User: What is the target, and where does the binder sit on it?

Reply: It is the MTTase N-terminal domain of RimO, the ribosomal protein uS12 methylthiotransferase of Flavobacterium psychrophilum. A 70-residue minibinder lies against a mostly helical site that mixes hydrophobic and charged side chains.

User: Here are the sequences.

Target: NKINVITLGCSKNVYDSEVLMGQLKASGKNVVHEEEGNIVVINTCGFIDNAKAESVNTILEYADKKERGLVDKVFVTGCLSERYRPDLEKEIPNVDQYFGTTELPALLKALGADYR

Starting binder: GPAAAERHRRALVAYLLFRYLIEEALRDGLISPREAREFLRDARRYLRGGALSPRLERLWRGYQRRRARQ

Folding the sequences together gives this model.
């Protein structure tokens, strides 16, 4: 499995993605940043208008790719996911799991890794 | 179909923006908690395909005017 981490929005999300990728690499996972992979983690931003649109559009794009068999799993995290998880779960239910920004250990476990 | 999926995409983006504006207005004291609940019900109805309520539209237009200022 190759884990593609997609980072949307602001510099805080870049830092959060670097922490996530570092933990995955430490667990021996094959991780790439915004390159092709069959497992996708979308680190969303929901703070400003265009970041909300970018995040929703990206989630819908990868959910469609999953339905078409082009990727195997889609996970969503970041501040849009944290703030609007119930809405996103209802409206885009074919994502494998949504996580909030405080749920890094749970996200790592879903990806087959341990938080250290 | 494709038209319905595109409408849902646009409605969802708009809905999350309305949520943000309602929360901001509540935080700034511009609306009461009761008014915020009413705005949220309007926003949910819009997400489901309902018409944009006049009060939600005014909130949105007010936001756009404030953003258009320097």
């Amino acid at each position: 499995n190759k884990i593609n981490v997609i980072t949307l929005g602001c510099s805080k999300n870049v830092y959060d993605s670097e922490v996530l990728m570092g933990q995955l690499k430490a667990s021996g996972k094959n991780v790439v940043h915004e390159e092709e992979g069959n497992i996708v983690v979308i680190n969303t931003c929901g703070f400003i208008d265009n970041a909300k649109a970018e995040s929703v559009n990206t989630i819908l794009e990868y959910a469609d790719k999953k339905e078409r068999g082009l990727v195997d799993k889609v996970f969503v995290t970041g501040c849009l996911s944290e703030r609007y998880r119930p809405d996103l779960e209802k409206e885009i239910p074919n994502v494998d799991q949504y996580f909030g920004t405080t749920e890094l250990p749970a996200l790592l476990k879903a990806l087959g890794a341990d938080y250290r | 179909g494709p038209a319905a999926a595109e409408r849902h995409r646009r409605a969802l983006v708009a809905y999350l923006l309305f949520r943000y504006l309602i929360e901001e207005a509540l935080r700034d004291g511009l609306i009461s908690p009761r008014e915020a609940r009413e705005f949220l019900r309007d926003a949910r109805r819009y997400l489901r395909g309902g018409a944009l309520s006049p009060r939600l539209e005014r909130l949105w237009r007010g936001y756009q005017r404030r953003r258009a200022r320097q």

How are variants judged?

Reply: Each is compared with the parent sequence, the best binder so far. All structures and binding outcomes here are computed predictions, not measurements.

User: For binding, is E23L, in the binder's first helix, an upgrade or a downgrade?

Reply: A large predicted downgrade. E23 forms a salt bridge with target R83, which leucine cannot do, and the variant has no reliable docking position.

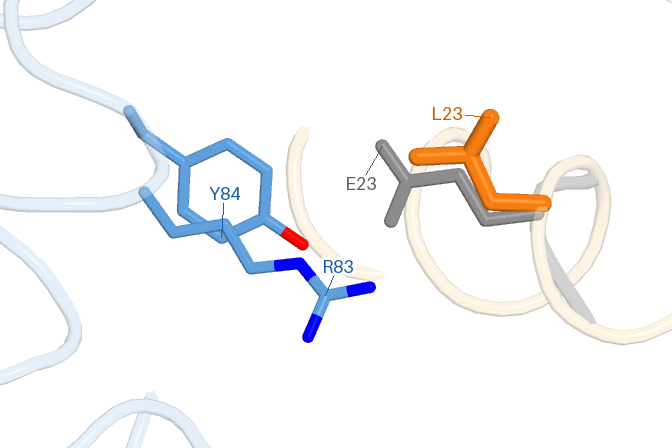
E23L, overlaid on the parent's pose, near target R83 and Y84, with the old side chain gray, the new one orange and target residues blue. Throughout, dashed lines are the polar contacts of just the one model drawn; some don't hold up in repeat predictions, and the text doesn't count them.

User: Is V13A, in the same helix, bad news for binding?

Reply: Yes, binding is predicted to weaken. V13 rests against target A53 and V56. Alanine probably underfills that space, though its placement is uncertain.

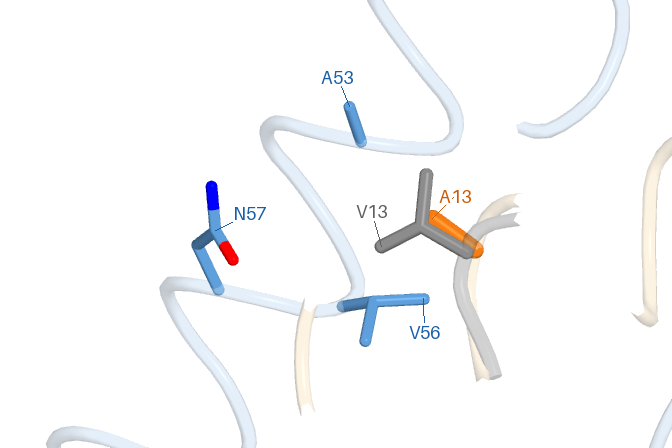
V13A with target A53, V56 and N57.

User: Does V13Y make a stronger or weaker binder than the parent sequence?

Reply: A weaker one, as modelled, again without a dependable pose. Tyrosine may be too bulky, so valine's intermediate size seems to suit this spot.

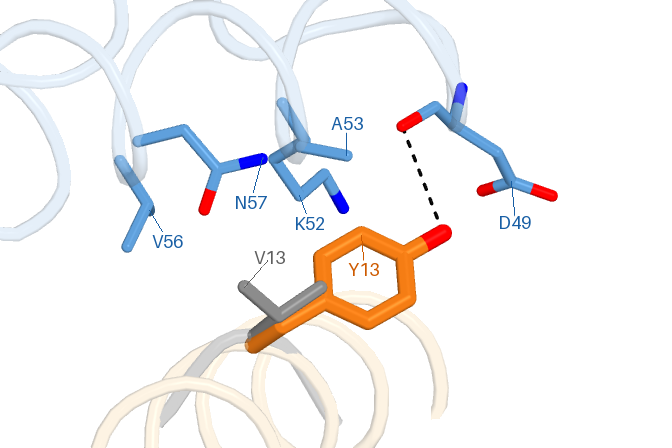
V13Y with target D49, K52, A53, V56 and N57.

User: Is L17D, one turn along, an upgrade or a downgrade?

Reply: A large predicted upgrade, and the new parent sequence. Leucine lies against target D49 and K52, whereas aspartate forms a salt bridge with K52, probably a better match for this charged patch. Binder E23 and Y20 also gain hydrogen bonds to target Y84, the latter a backbone bond.

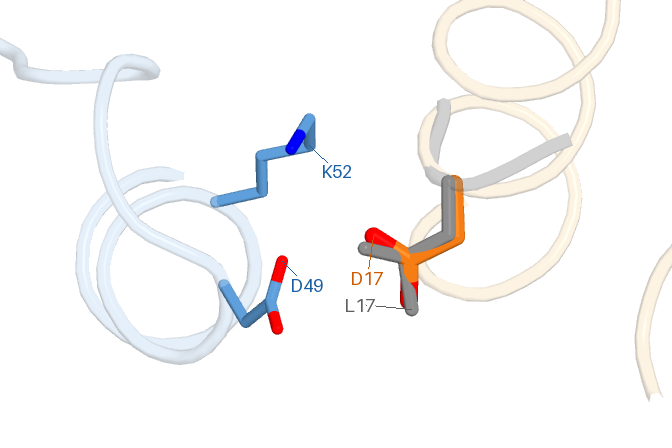
L17D with target D49 and K52.

User: Is R9Y with L12V, earlier in that helix, bad news?

Reply: Yes, predicted binding is far worse. Binder R9 hydrogen-bonds to target N57 and touches L60, while binder L12 nestles against target V56, E91 and I92. The variant cannot be placed confidently, and neither mutation can be singled out.

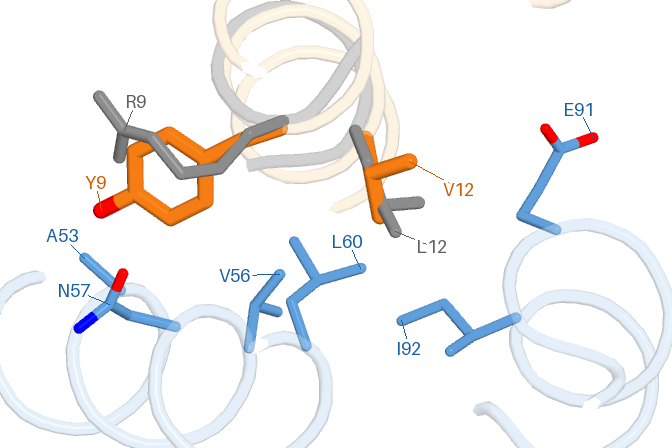
R9Y and L12V with target A53, V56, N57, L60, E91 and I92.

User: Is the neighboring H8F variant stronger or weaker?

Reply: Weaker, in the prediction. H8 contacts and hydrogen-bonds to target E91, while phenylalanine only grazes target L60 and E91. The lost bond may explain this, although contacts also shift along the helix.

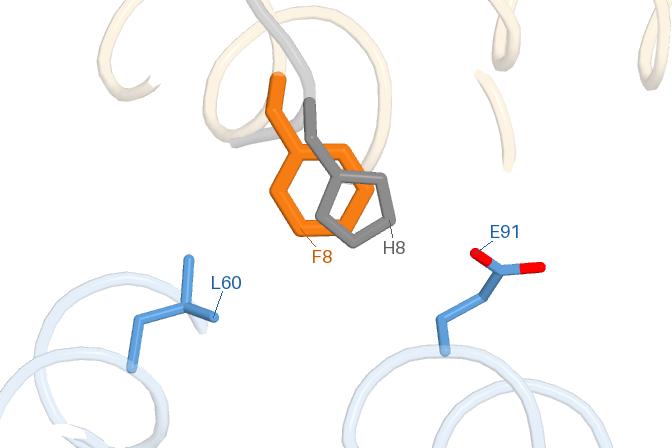
H8F with target L60 and E91.

User: Is R9S with L16Y an upgrade or a downgrade?

Reply: A steep predicted downgrade, with no trustworthy pose. Serine may fall short of R9's partners, and tyrosine may crowd the spot where binder L16 meets target L80 and Y84. Their effects cannot be separated.

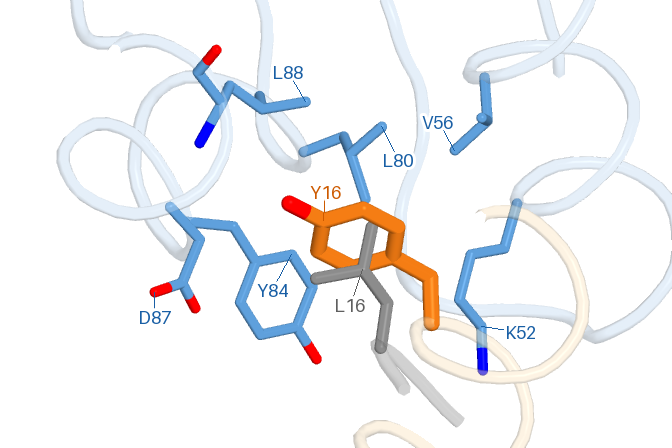
L16Y with target K52, V56, L80, Y84, D87 and L88.

User: Is D17S with E24D bad news?

Reply: Yes, expected binding falls sharply. Serine loses the salt bridge and merely brushes target D49 and K52. Binder position 24 makes no lasting contact either way, so the lost charge is the likelier cause, though it is not isolated.

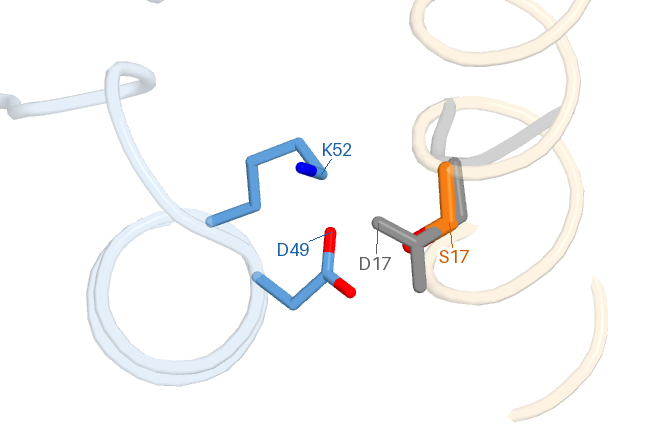
D17S with target D49 and K52.

User: Which describes R19I, in the first helix: stronger or weaker?

Reply: Much weaker, as computed. Isoleucine keeps arginine's contact with target Y84 but loses its salt bridge to D87, suggesting that positive charge matters here. The hydrogen bonds from binder Y20 and E23 to target Y84 also disappear.

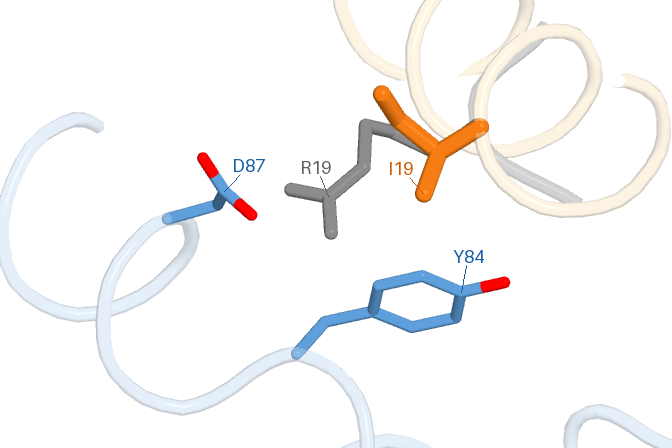
R19I with target Y84 and D87.

User: Is Y20I, next door, an upgrade or a downgrade?

Reply: A large predicted downgrade. Tyrosine lies against target K52 and R83; isoleucine meets K52 and Y84 and keeps the backbone hydrogen bond. The ring may cover this surface better, but the contacts do not fully explain so large a drop.

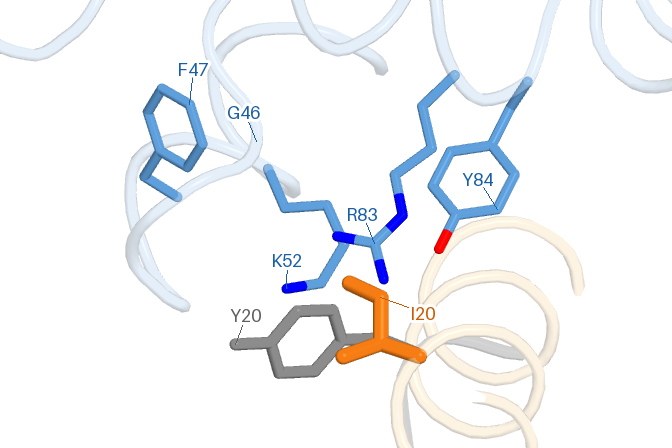
Y20I with target G46, F47, K52, R83 and Y84.

User: Is D17E bad news for binding?

Reply: No, the prediction is good news, and this becomes the parent sequence. Glutamate keeps the salt bridge to target K52 and also packs against it, plausibly thanks to its extra methylene. Binder E23 gains packing with target Y84.

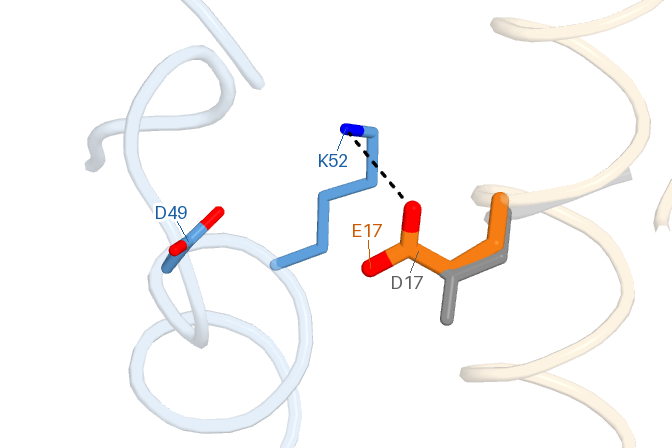
D17E with target D49 and K52.

User: Does R9M give a stronger or weaker binder?

Reply: A far weaker one, as modelled. Arginine touches target L60 in this parent, and methionine touches both N57 and L60, so local packing does not explain it. The cause may be indirect, since binder H8 loses its hold on target E91 and binder R19 its packing with target Y84.

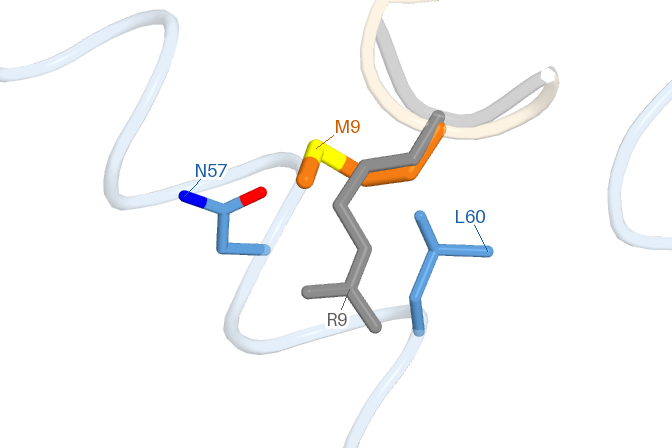
R9M with target N57 and L60.

User: Is H8N with Y15Q, both in the first helix, an upgrade or a downgrade?

Reply: A major predicted downgrade, leaving the pose unresolved. H8 and Y15 pack against and hydrogen-bond to target E91 and D87, respectively. Amides can also hydrogen-bond, so the shape or reach of either ring may matter.

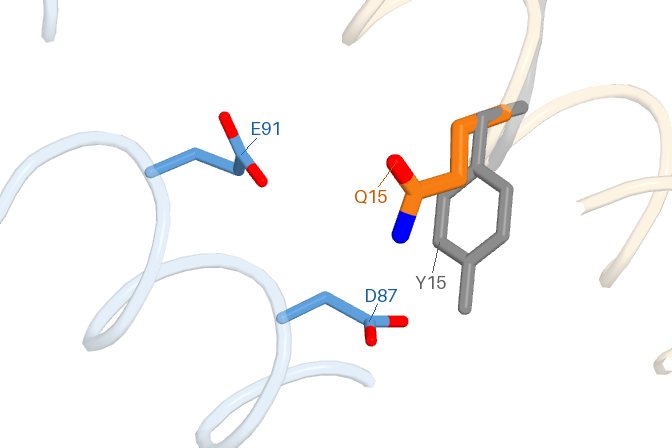
Y15Q with target D87 and E91.

User: Is R9T with E24G bad news?

Reply: Yes, modelled binding is much poorer, and no convincing pose emerges. R9 reaches target L60, while E24 only skims target R83. Threonine may be too short, and glycine may loosen the helix; either could contribute.

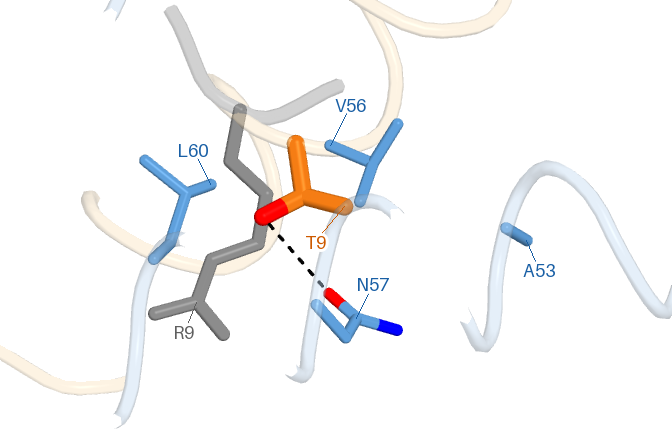
R9T with target A53, V56, N57 and L60.

User: Is R19K with L21A stronger or weaker than the parent sequence?

Reply: Stronger, by prediction, and both mutations carry forward. Lysine preserves the packing with target Y84 and the salt bridge to D87, and binder L16 gains contact with D87. Binder position 21 has no steady target contact before or after. Neither mutation can take sole credit.

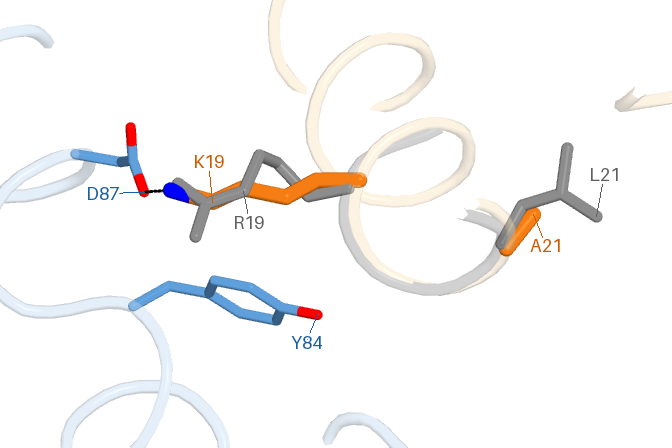
R19K and L21A with target Y84 and D87.

User: Is L16F with Y20M an upgrade or a downgrade?

Reply: A large computed downgrade. Phenylalanine trades target L80 for V56 and L88, while methionine trades target F47 and R83 for Y84. Binder H8 also lets go of target E91, so together the mutations may shift how the helix sits.

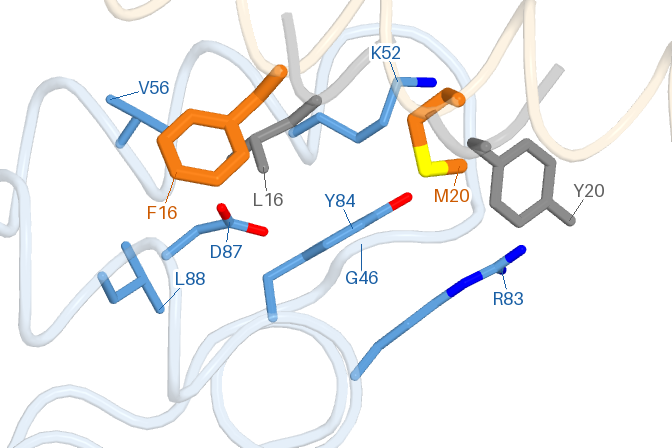
L16F and Y20M with target G46, K52, V56, R83, Y84, D87 and L88.

User: Is R67H, in the binder's third helix, bad news?

Reply: Yes, predicted binding declines. Arginine forms a salt bridge with target D49. Histidine makes no lasting target contact, probably because it is shorter and mostly neutral.

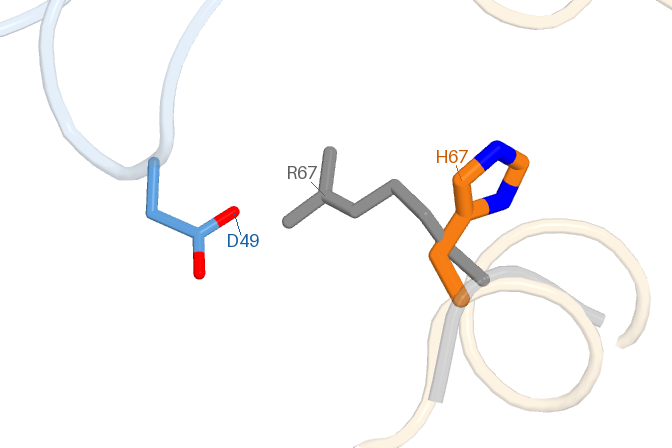
R67H with target D49.

User: Which design comes out best overall?

Reply: The one carrying L17E, R19K and L21A relative to the start. It is predicted to bind far better than the starting binder, with a confidently modelled interface.

Its sequence: GPAAAERHRRALVAYLEFKYAIEEALRDGLISPREAREFLRDARRYLRGGALSPRLERLWRGYQRRRARQ

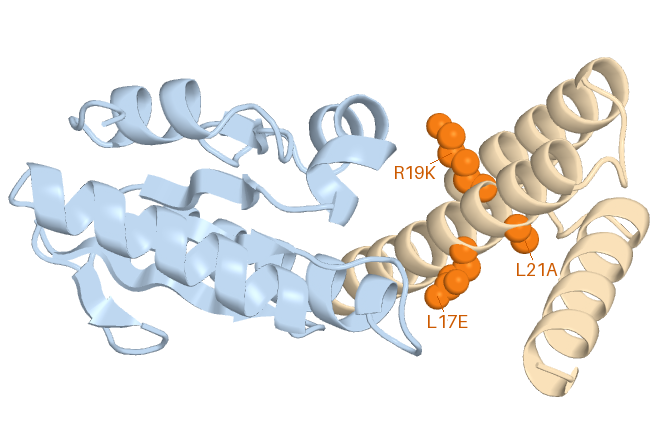
The whole final complex, with the target pale blue, the binder pale orange and side chains that differ from the start as orange spheres.

User: What does this target want from a binder?

Reply: The predictions favor a first helix with a hydrophobic center and matched charges around it. Binder L12, V13 and L16 supply aliphatic packing against target A53, V56, L80, Y84 and I92. Acidic residues at binder 17 and 23 pair with target K52 and R83, with glutamate preferred at 17, and a positive residue at 19 pairs with target D87.

They also favor keeping the binder's hydrogen-bonding rings at H8 and Y15, its aromatic Y20 and its long, polar R9. From the other helices, binder L47 and R48 meet target E91, though neither is varied here, and binder R67 pairs with target D49.

On these predictions, avoid replacing salt-bridging residues with neutral ones, making V13 much smaller or larger, or trading the binder's H8, R9 or Y20 for a purely hydrophobic side chain.